# Fitting a minibinder to a Paenibacillus carrier domain

This site poses a problem of mixed chemistry: isoleucine and leucine side chains lie exposed on helices, close to acidic and basic groups. A binder has to cover greasy surface while leaving nearby charges with either a partner or access to water. The target is a carrier domain-containing protein from an unclassified Paenibacillus, and the binder has 89 residues.

Target sequence: MTRDYIYEAIVQMITGHMNLPIAPETIAEELPLGDAGLALDSIQIIELAARIESQLGVKLSDSELLDIGGYTLGELLDTLQRRSEAV

Starting binder: ERRIIESLAEMLTAPPGVILLVYVNRERNIEVEISKDEDGDFAIDTFRDGGDLTSEFTIPPDLESLVRLHRLLIAFGWELVYNPVEKAQ

A model of the two together, with the target as the first chain:
């Protein structure tokens, strides 16, 4: 699964299904997912993880989810790509 | 925790449309209500600042998924405030 495909899927989850008030053009890999960037709270992080598992078939560990607010989007993409290749 | 996990298992057979669990995040003023939808999945409904439903998503209707959700919410600092099966003690 390509990194670009994963990126487009995540942006669609965030701006579409989750209906976050974030303009897609402002989303960048450098942005943290949490309060310092995209401002996802803990239930939104859990929702994103559920959608990633459902749509991409990639499961994040509980410890990764607890830390994910400090991840940049780019770090999340790298993690998902690695996990998709290890399955 | 064992009693909570046992109560979660009983919710696998709950009827749709009944509120099964309520979690609150007091720091963010968010409430999450868990029920079973008409398709049998667990529906996770979010209410912010005492307002109307802001979002809904589903998780698979199995114990592992529900236990994982519970553990994640607790680890993130949420409080379970409604569990009708456990309150019988």
């Amino acid at each position: 699964m390509t990194r670009d495909y994963i990126y487009e899927a995540i942006v669609q989850m965030i701006t579409g299904h989750m209906n976050l008030p974030i303009a897609p053009e402002t989303i960048a890999e450098e942005l943290p997912l949490g309060d310092a960037g995209l401002a996802l709270d803990s239930i939104q992080i859990i929702e994103l993880a559920a959608r990633i598992e459902s749509q991409l078939g990639v499961k994040l560990s509980d410890s990764e989810l607890l830390d994910i607010g400090g991840y940049t989007l780019g770090e999340l993409l790298d993690t998902l790509q690695r996990r998709s290749e290890a399955v | 925790e064992r009693r909570i996990i046992e109560s979660l298992a009983e919710m696998l057979t709950a009827p749709p449309g009944v509120i099964l669990l309520v979690y609150v995040n007091r720091e963010r003023n968010i409430e999450v209500e868990i029920s079973k939808d008409e398709d049998g999945d667990f529906a996770i409904d979010t209410f912010r600042d005492g307002g109307d439903l802001t979002s809904e998503f589903t998780i698979p209707p199995d114990l592992e998924s529900l236990v994982r959700l519970h553990r994640l919410l607790i680890a993130f600092g949420w409080e379970l405030v409604y569990n009708p099966v456990e309150k019988a003690q």

Every verdict on binding comes from a computed assessment of a predicted structure, and nothing here is measured. Each step makes replacements in the parent, the best binder so far, and compares the variant with it. Replacements made together share one outcome, so the reasons offered are inferences.

## Step 1: E64I, L73V, F76E

In the binder's second helix, E64 forms a salt bridge with target K59, L73 packs against target I46, and F76 covers target S42, I46 and L66. Which is predicted to bind more tightly, variant or parent?

Result: The parent, by a wide margin. I64 loses the bridge and V73 shifts to target I43. E76 touches and hydrogen-bonds to target S42 but leaves I46 and L66. A carboxylate is probably a poor substitute for a ring on this greasy surface.

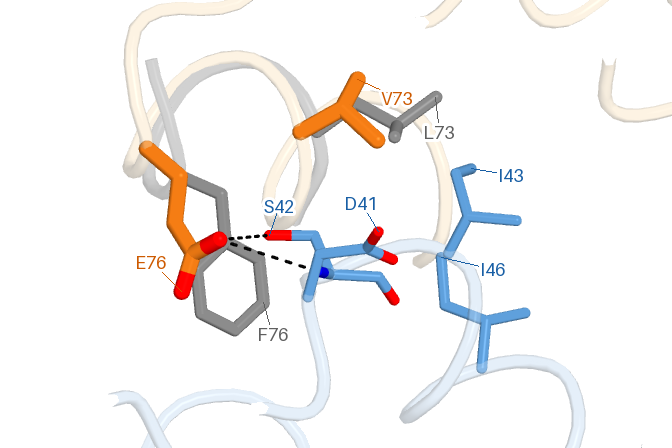
F76E and L73V near target S42, I43 and I46, with the old binder laid onto the new pose; old side chains are gray, new ones orange and target residues blue. These views use one predicted model apiece and draw its polar contacts as dashes; the description keeps to bonds found in a majority of the models.

## Step 2: R48S, L69F, L72Y

Binder R48, on strand 3, pairs with target D41. On helix 2, L69 and L72 both contact target I46, and L72 also meets D62 and L65. Do these replacements improve the modelled fit?

Result: No, predicted binding worsens. F69 adds contact with target I43 and Y72 hydrogen-bonds to the backbone of target S42. However, S48 loses D41, and binder R28 loses its bridge to target D35. The new contacts apparently cannot repay these losses.

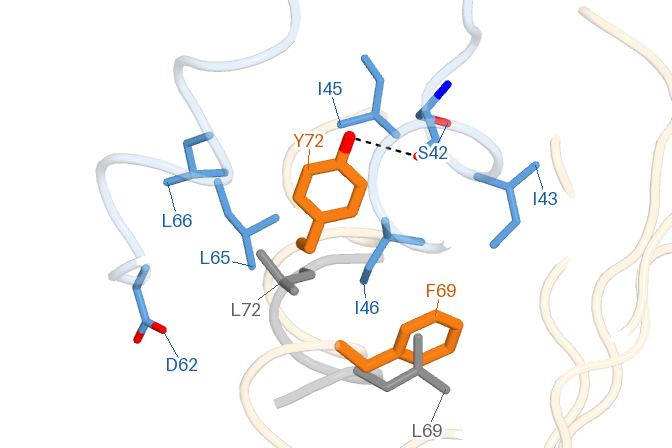
L72Y and L69F beside target S42, I43, I46 and L65.

## Step 3: T46N, I59F, E64R

On binder strands 3 and 4, T46 grazes target I43 and I59 grazes target A50, while helical E64 pairs with target K59. Are these replacements likely to harm binding?

Result: Yes, the predicted harm is large. N46 packs against target I43, but F59 finds no steady partner and R64 puts positive charge beside target K59. Binder F57 also loses target I43, I46 and A50. Repulsion and lost packing may both contribute.

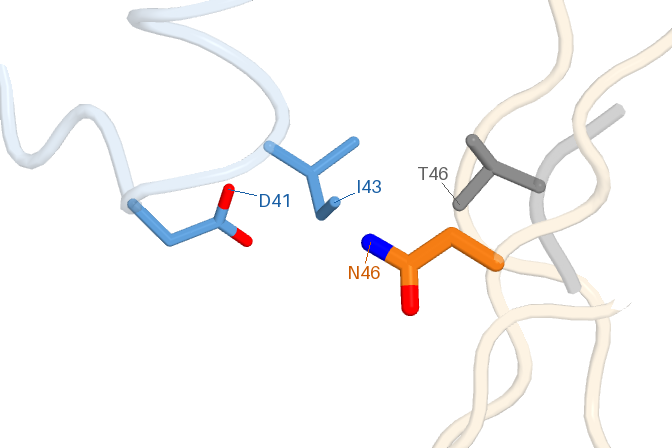
T46N near target D41 and I43.

## Step 4: E64D, F76G

These shorten the binder acid that pairs with target K59 and remove the ring that covers target S42, I46 and L66. Can they be regarded as beneficial?

Result: No, they are predicted to be detrimental. D64 keeps the charge but not the bridge, suggesting that reach matters. G76 only brushes target S42, and binder A75 loses target L66. Glycine offers no side chain to bury and can also loosen a helix.

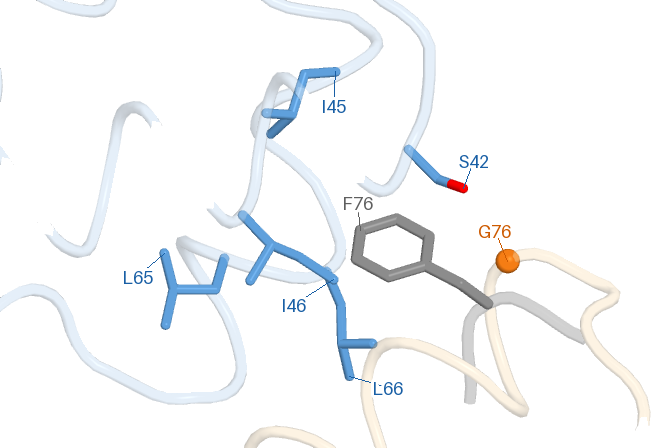
F76G near target S42, I46 and L66.

## Step 5: L73V, A75L, F76Y

All three sit in binder helix 2, where L73 contacts target I46, A75 contacts target L66, and F76 touches both as well as S42. Does the variant or the parent bind more tightly in the model?

Result: The parent does. L75 keeps target L66, and Y76 keeps the ring's contacts while hydrogen-bonding to the backbone of target L65. Yet V73 hardly reaches target I46 and binder L69 loses it. Thinner coverage of I46 is a plausible cost.

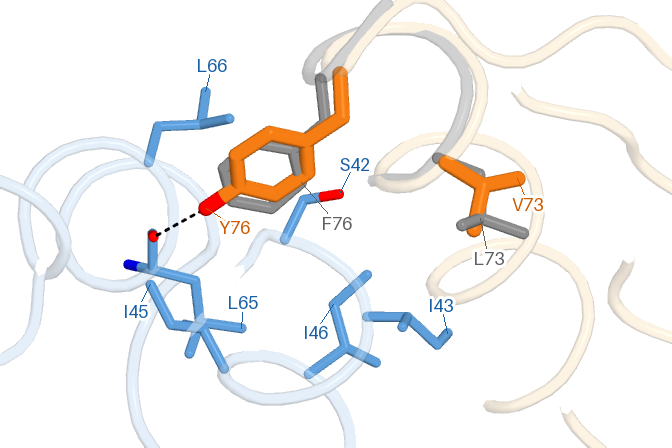
F76Y and L73V near target S42, I46, L65 and L66.

## Step 6: E64Q, L69M, L72F

Binder E64 bridges to target K59, L69 rests on target I46, and L72 spans target I46, D62 and L65. Does this set improve predicted complementarity?

Result: No, binding is predicted to worsen. M69 and F72 keep the leucines' partners, but neutral Q64 has no steady contact. Binder F57 loses target I46, and binder A75 loses target L66. Besides the missing bridge, altered side-chain shapes may unsettle neighbouring packing.

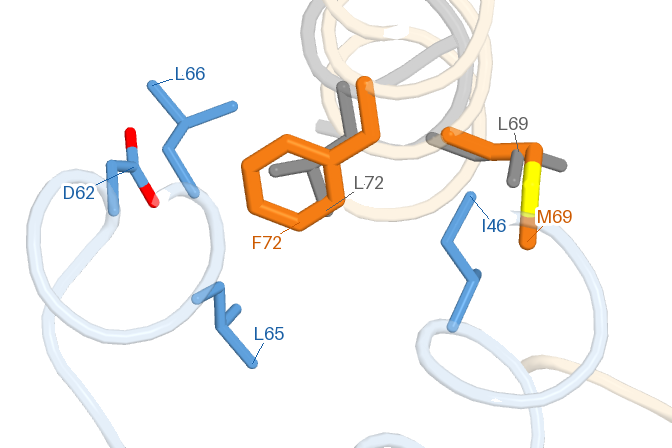
L72F and L69M against target I46, D62 and L65.

## Step 7: F57M, L72N

From binder strand 4, F57 lies across target I43, I46, E47 and A50. Binder L72 meets target I46, D62 and L65. Is replacing them likely to be harmful?

Result: Yes, the model suggests harm. M57 retains only target E47, while N72 sets a polar amide against target I46 and L65. Binder L69 loses I46 too. A flexible chain seems unable to cover what the broad ring does.

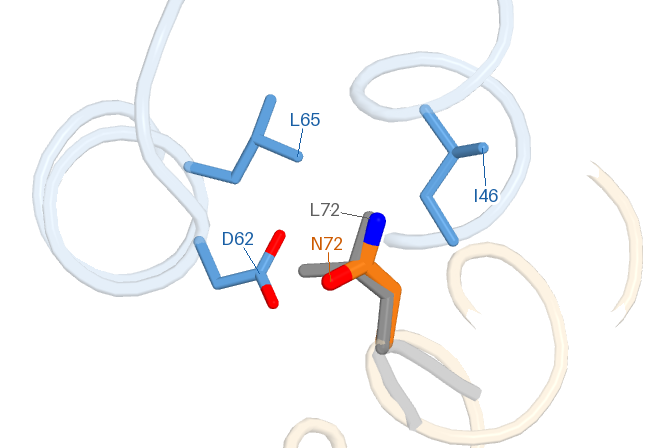
L72N near target I46, D62 and L65.

## Step 8: R48S, F57M, R68W

Binder R48 pairs with target D41, and F57 covers target I43, I46, E47 and A50. On binder helix 2, R68 bridges to target E53 and D62, hydrogen-bonds to the L60 backbone, and packs against the like-charged K59. Can this set be considered beneficial?

Result: No, the prediction is unfavorable. S48 has no steady partner and M57 again keeps only target E47. W68 packs against target I46, A49 and A50 but gives up arginine's polar network. The added greasy contact probably cannot offset so much lost pairing and packing.

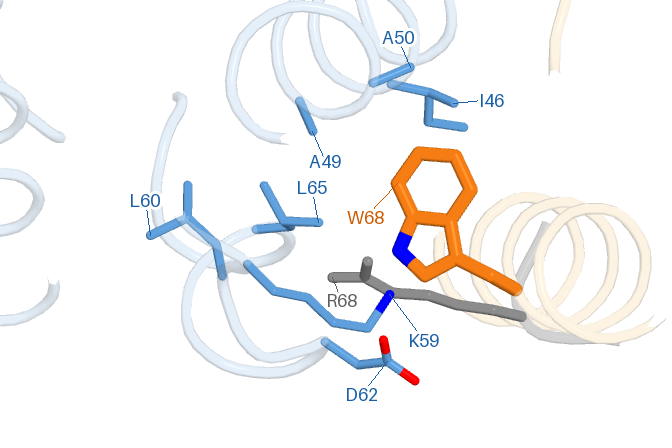
R68W near target I46, A49, A50 and D62.

## Step 9: F57L, F76Y

These binder rings both touch target I46, with F57 extending to I43, E47 and A50, and F76 to S42 and L66. Which should bind more tightly, variant or parent?

Result: The parent is predicted to. L57 holds only target E47, as methionine does, so hydrophobicity alone appears insufficient here. Y76 again hydrogen-bonds to the target L65 backbone, but this time loses L66.

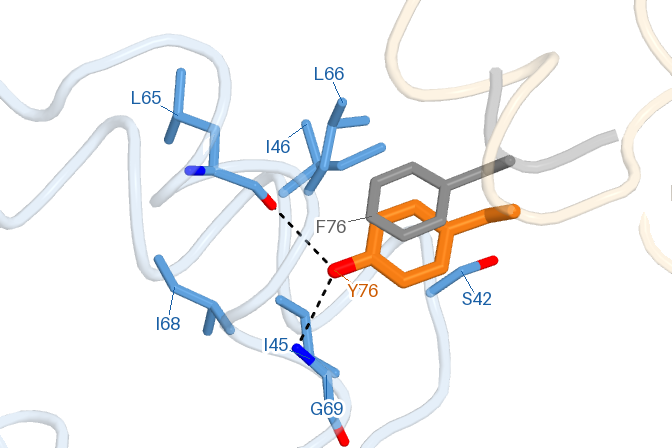
F76Y near target S42, I46, L65 and L66.

## Step 10: T46V, W78H

Binder T46 lightly touches target I43. W78, in the loop after binder helix 2, packs against I43 and hydrogen-bonds to target S42. Does the pair improve the modelled interface?

Result: No, predicted binding declines. V46 and H78 both pack against target I43, but the hydrogen bond to S42 disappears. Binder V32 and F57 lose I43, and binder R28 loses target D35. The smaller ring may let the surrounding packing shift.

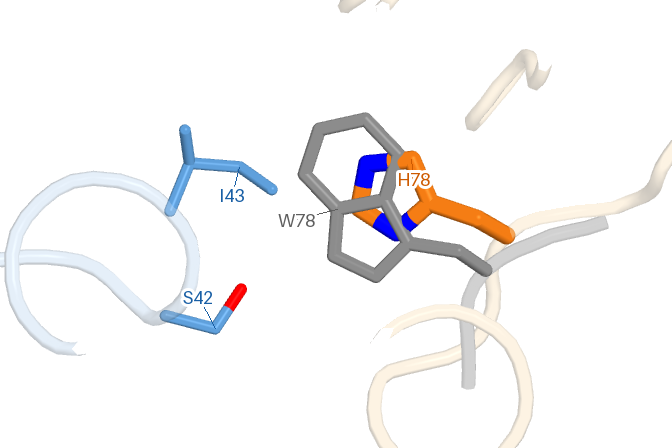
W78H beside target S42 and I43.

## Step 11: R48E, I59F

Binder R48 forms a salt bridge with target D41, and binder I59 just reaches target A50. Are these replacements likely to hurt?

Result: Yes, they are predicted to be harmful. E48 has the same charge as target D41 and makes no steady contact. F59 packs against target A50, but binder F57 loses A50 and I46. Step 3 shows those losses too, hinting that a ring at binder position 59 displaces its neighbour.

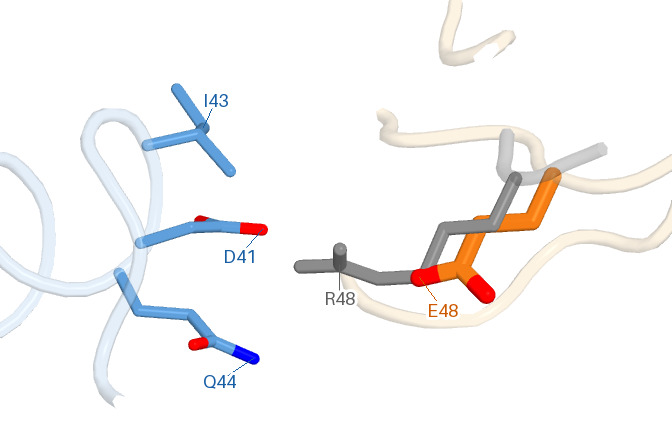
R48E near target D41, I43 and Q44.

## Step 12: A9R, T46V, E86L

Binder A9, in helix 1, and E86, in a loop near the C-terminus, have no steady target contact. Binder T46 skims target I43. Can these replacements be regarded as beneficial?

Result: Yes, predicted binding improves, and this variant becomes the parent, carrying all three forward. V46 packs against target I43, while R9 and L86 stay out of contact. Exchanging a hydroxyl for a methyl suits an isoleucine partner, but T46V is not tested alone, and it also appears in the less favorable step 10.

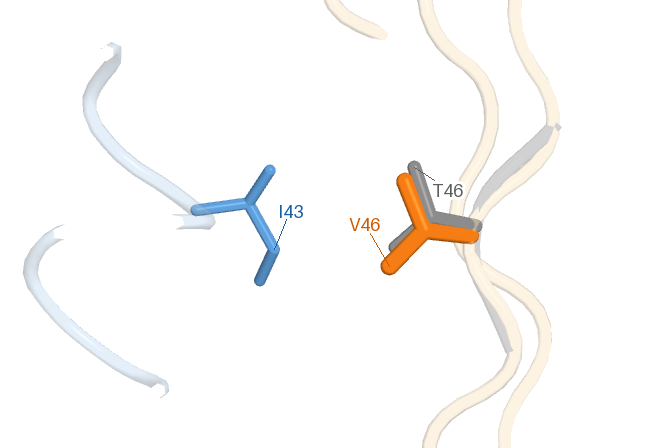
T46V beside target I43.

## Step 13: E33Q, N83D

Neither binder E33, on strand 2, nor N83, on strand 5, steadily touches the target. Which binds more tightly in the model, variant or parent?

Result: Neither; they look about equivalent, so the parent stays. Q33 and D83 remain off the interface, which probably explains the tolerance. Binder R68 no longer sits close to the charge of target K59, without evident benefit.

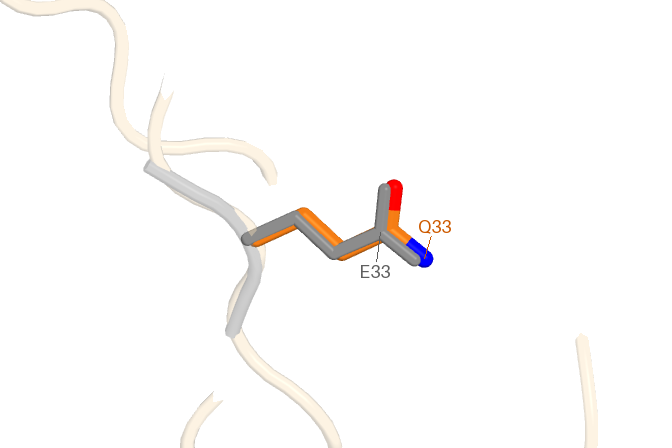
E33Q, with no target residue close enough to draw.

## Step 14: S35T, N83D

Binder S35, on strand 2, lacks a steady target partner, as does N83. Do these replacements improve complementarity?

Result: No, predicted binding is essentially unchanged and the parent is kept. Neither T35 nor D83 gains a contact, as might be expected of modest changes outside the interface.

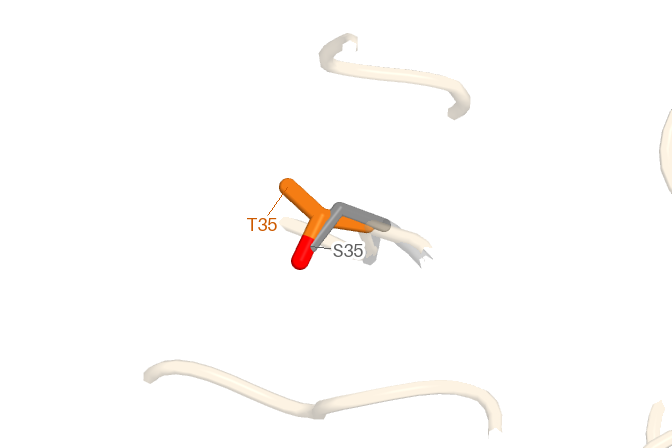
S35T, with no target residue near enough to show.

## Step 15: F57N, L73W, W78F

Binder F57 spans target I43, I46, E47 and A50, L73 contacts target I46, and W78 engages target S42 and I43. Is this set likely to be harmful?

Result: Yes, the prediction is far worse. The model cannot place the variant reliably, so new contacts are unknown. Chemically, N57 removes a broad greasy surface, W73 may crowd the interface, and F78 lacks a hydrogen-bond donor.

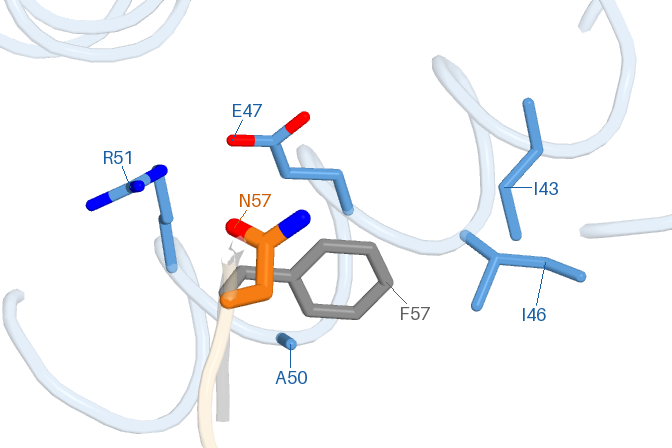
F57N near target I43, I46, E47 and A50, with the variant laid onto the earlier design's pose.

## Step 16: R48S, L69V, L73A

Binder R48 pairs with target D41, while L69 and L73 both press against target I46. Can these smaller side chains be considered beneficial?

Result: No, they are predicted to be strongly detrimental. V69 and A73 scarcely reach target I46. S48 loses target D41, and binder R28 loses target D35. The likely cause is hollowed-out packing combined with missing salt bridges.

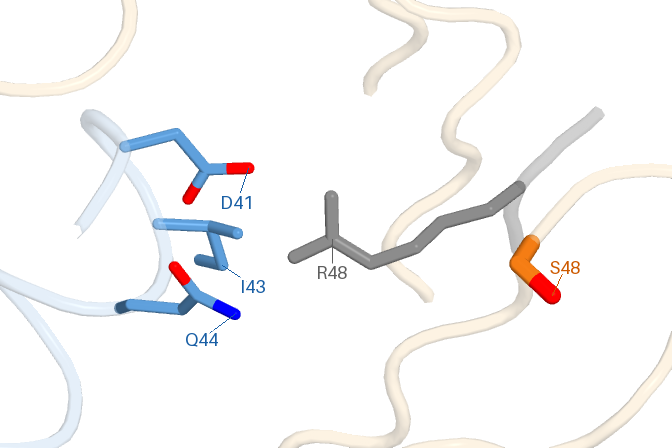
R48S near target D41, I43 and Q44.

## Step 17: E56I, F57L, F76Y

On binder strand 4, E56 brushes target E47 and R51, and F57 covers target I43, I46, E47 and A50. Binder F76 meets target S42, I46 and L66. Is the variant or the parent expected to bind more tightly?

Result: The parent, by far. I56 only grazes target R51, L57 keeps only E47, and Y76 trades L66 for a hydrogen bond to the L65 backbone. Binder L69 also loses target I46. Much of this echoes step 9; removing an acid near target R51 may add to the cost.

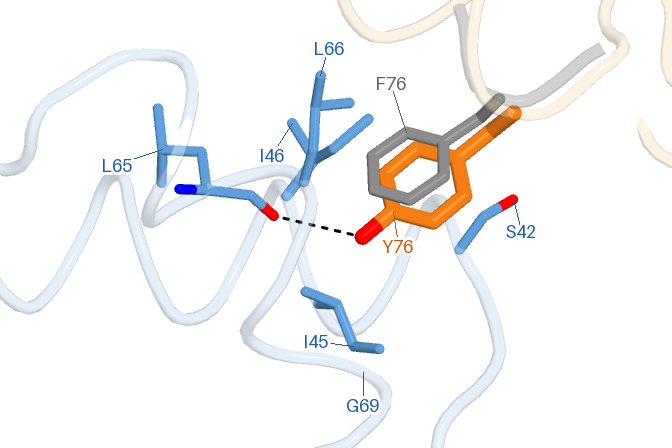
F76Y near target S42, I46, L65 and L66.

## Step 18: P84R, K87G

Binder P84 and K87 lie in the C-terminal loop, without steady target contacts. Does replacing them improve the modelled interface?

Result: Yes, predicted binding improves, and both replacements are kept. Neither R84 nor G87 steadily touches the target, so their contacts do not explain the gain.

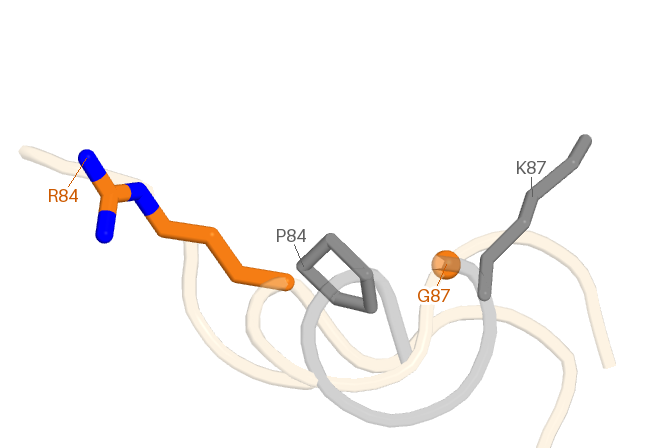
P84R and K87G, with no target residue close enough to draw.

## What this target wants

The best design overall comes from step 18 and carries A9R, T46V, P84R, E86L and K87G. Its interface is confidently modelled, and it is predicted to bind better than the start.

Final binder: ERRIIESLREMLTAPPGVILLVYVNRERNIEVEISKDEDGDFAIDVFRDGGDLTSEFTIPPDLESLVRLHRLLIAFGWELVYNRVLGAQ

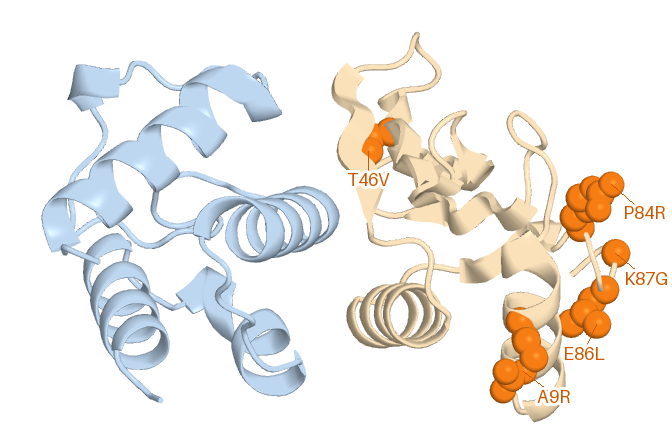
The final complex, with the target pale blue, the binder pale orange and side chains that differ from the start as orange spheres.

The predictions favor full hydrophobic coverage of target I43 and I46, extending to L65 and L66. On the binder, that means phenylalanines at 57 and 76 and leucines at 69, 72 and 73, with A75 beside target L66. Binder V32, V46 and W78 surround target I43, and the tryptophan also hydrogen-bonds to target S42.

Around this core, they favor long, complementary charged side chains: binder R28 for target D35, R48 for target D41, E64 for target K59, and R68 for target E53 and D62. Binder E56 adds a backbone hydrogen bond with target R51.

They argue against shrinking core side chains or making them polar, placing extra rings at binder 59, 69 or 72, and removing or reversing paired charges. A new hydrogen bond does not appear to make up for lost packing. Because every variant combines replacements, these preferences are inferred from patterns, and the favored designs are those that keep the existing contacts intact.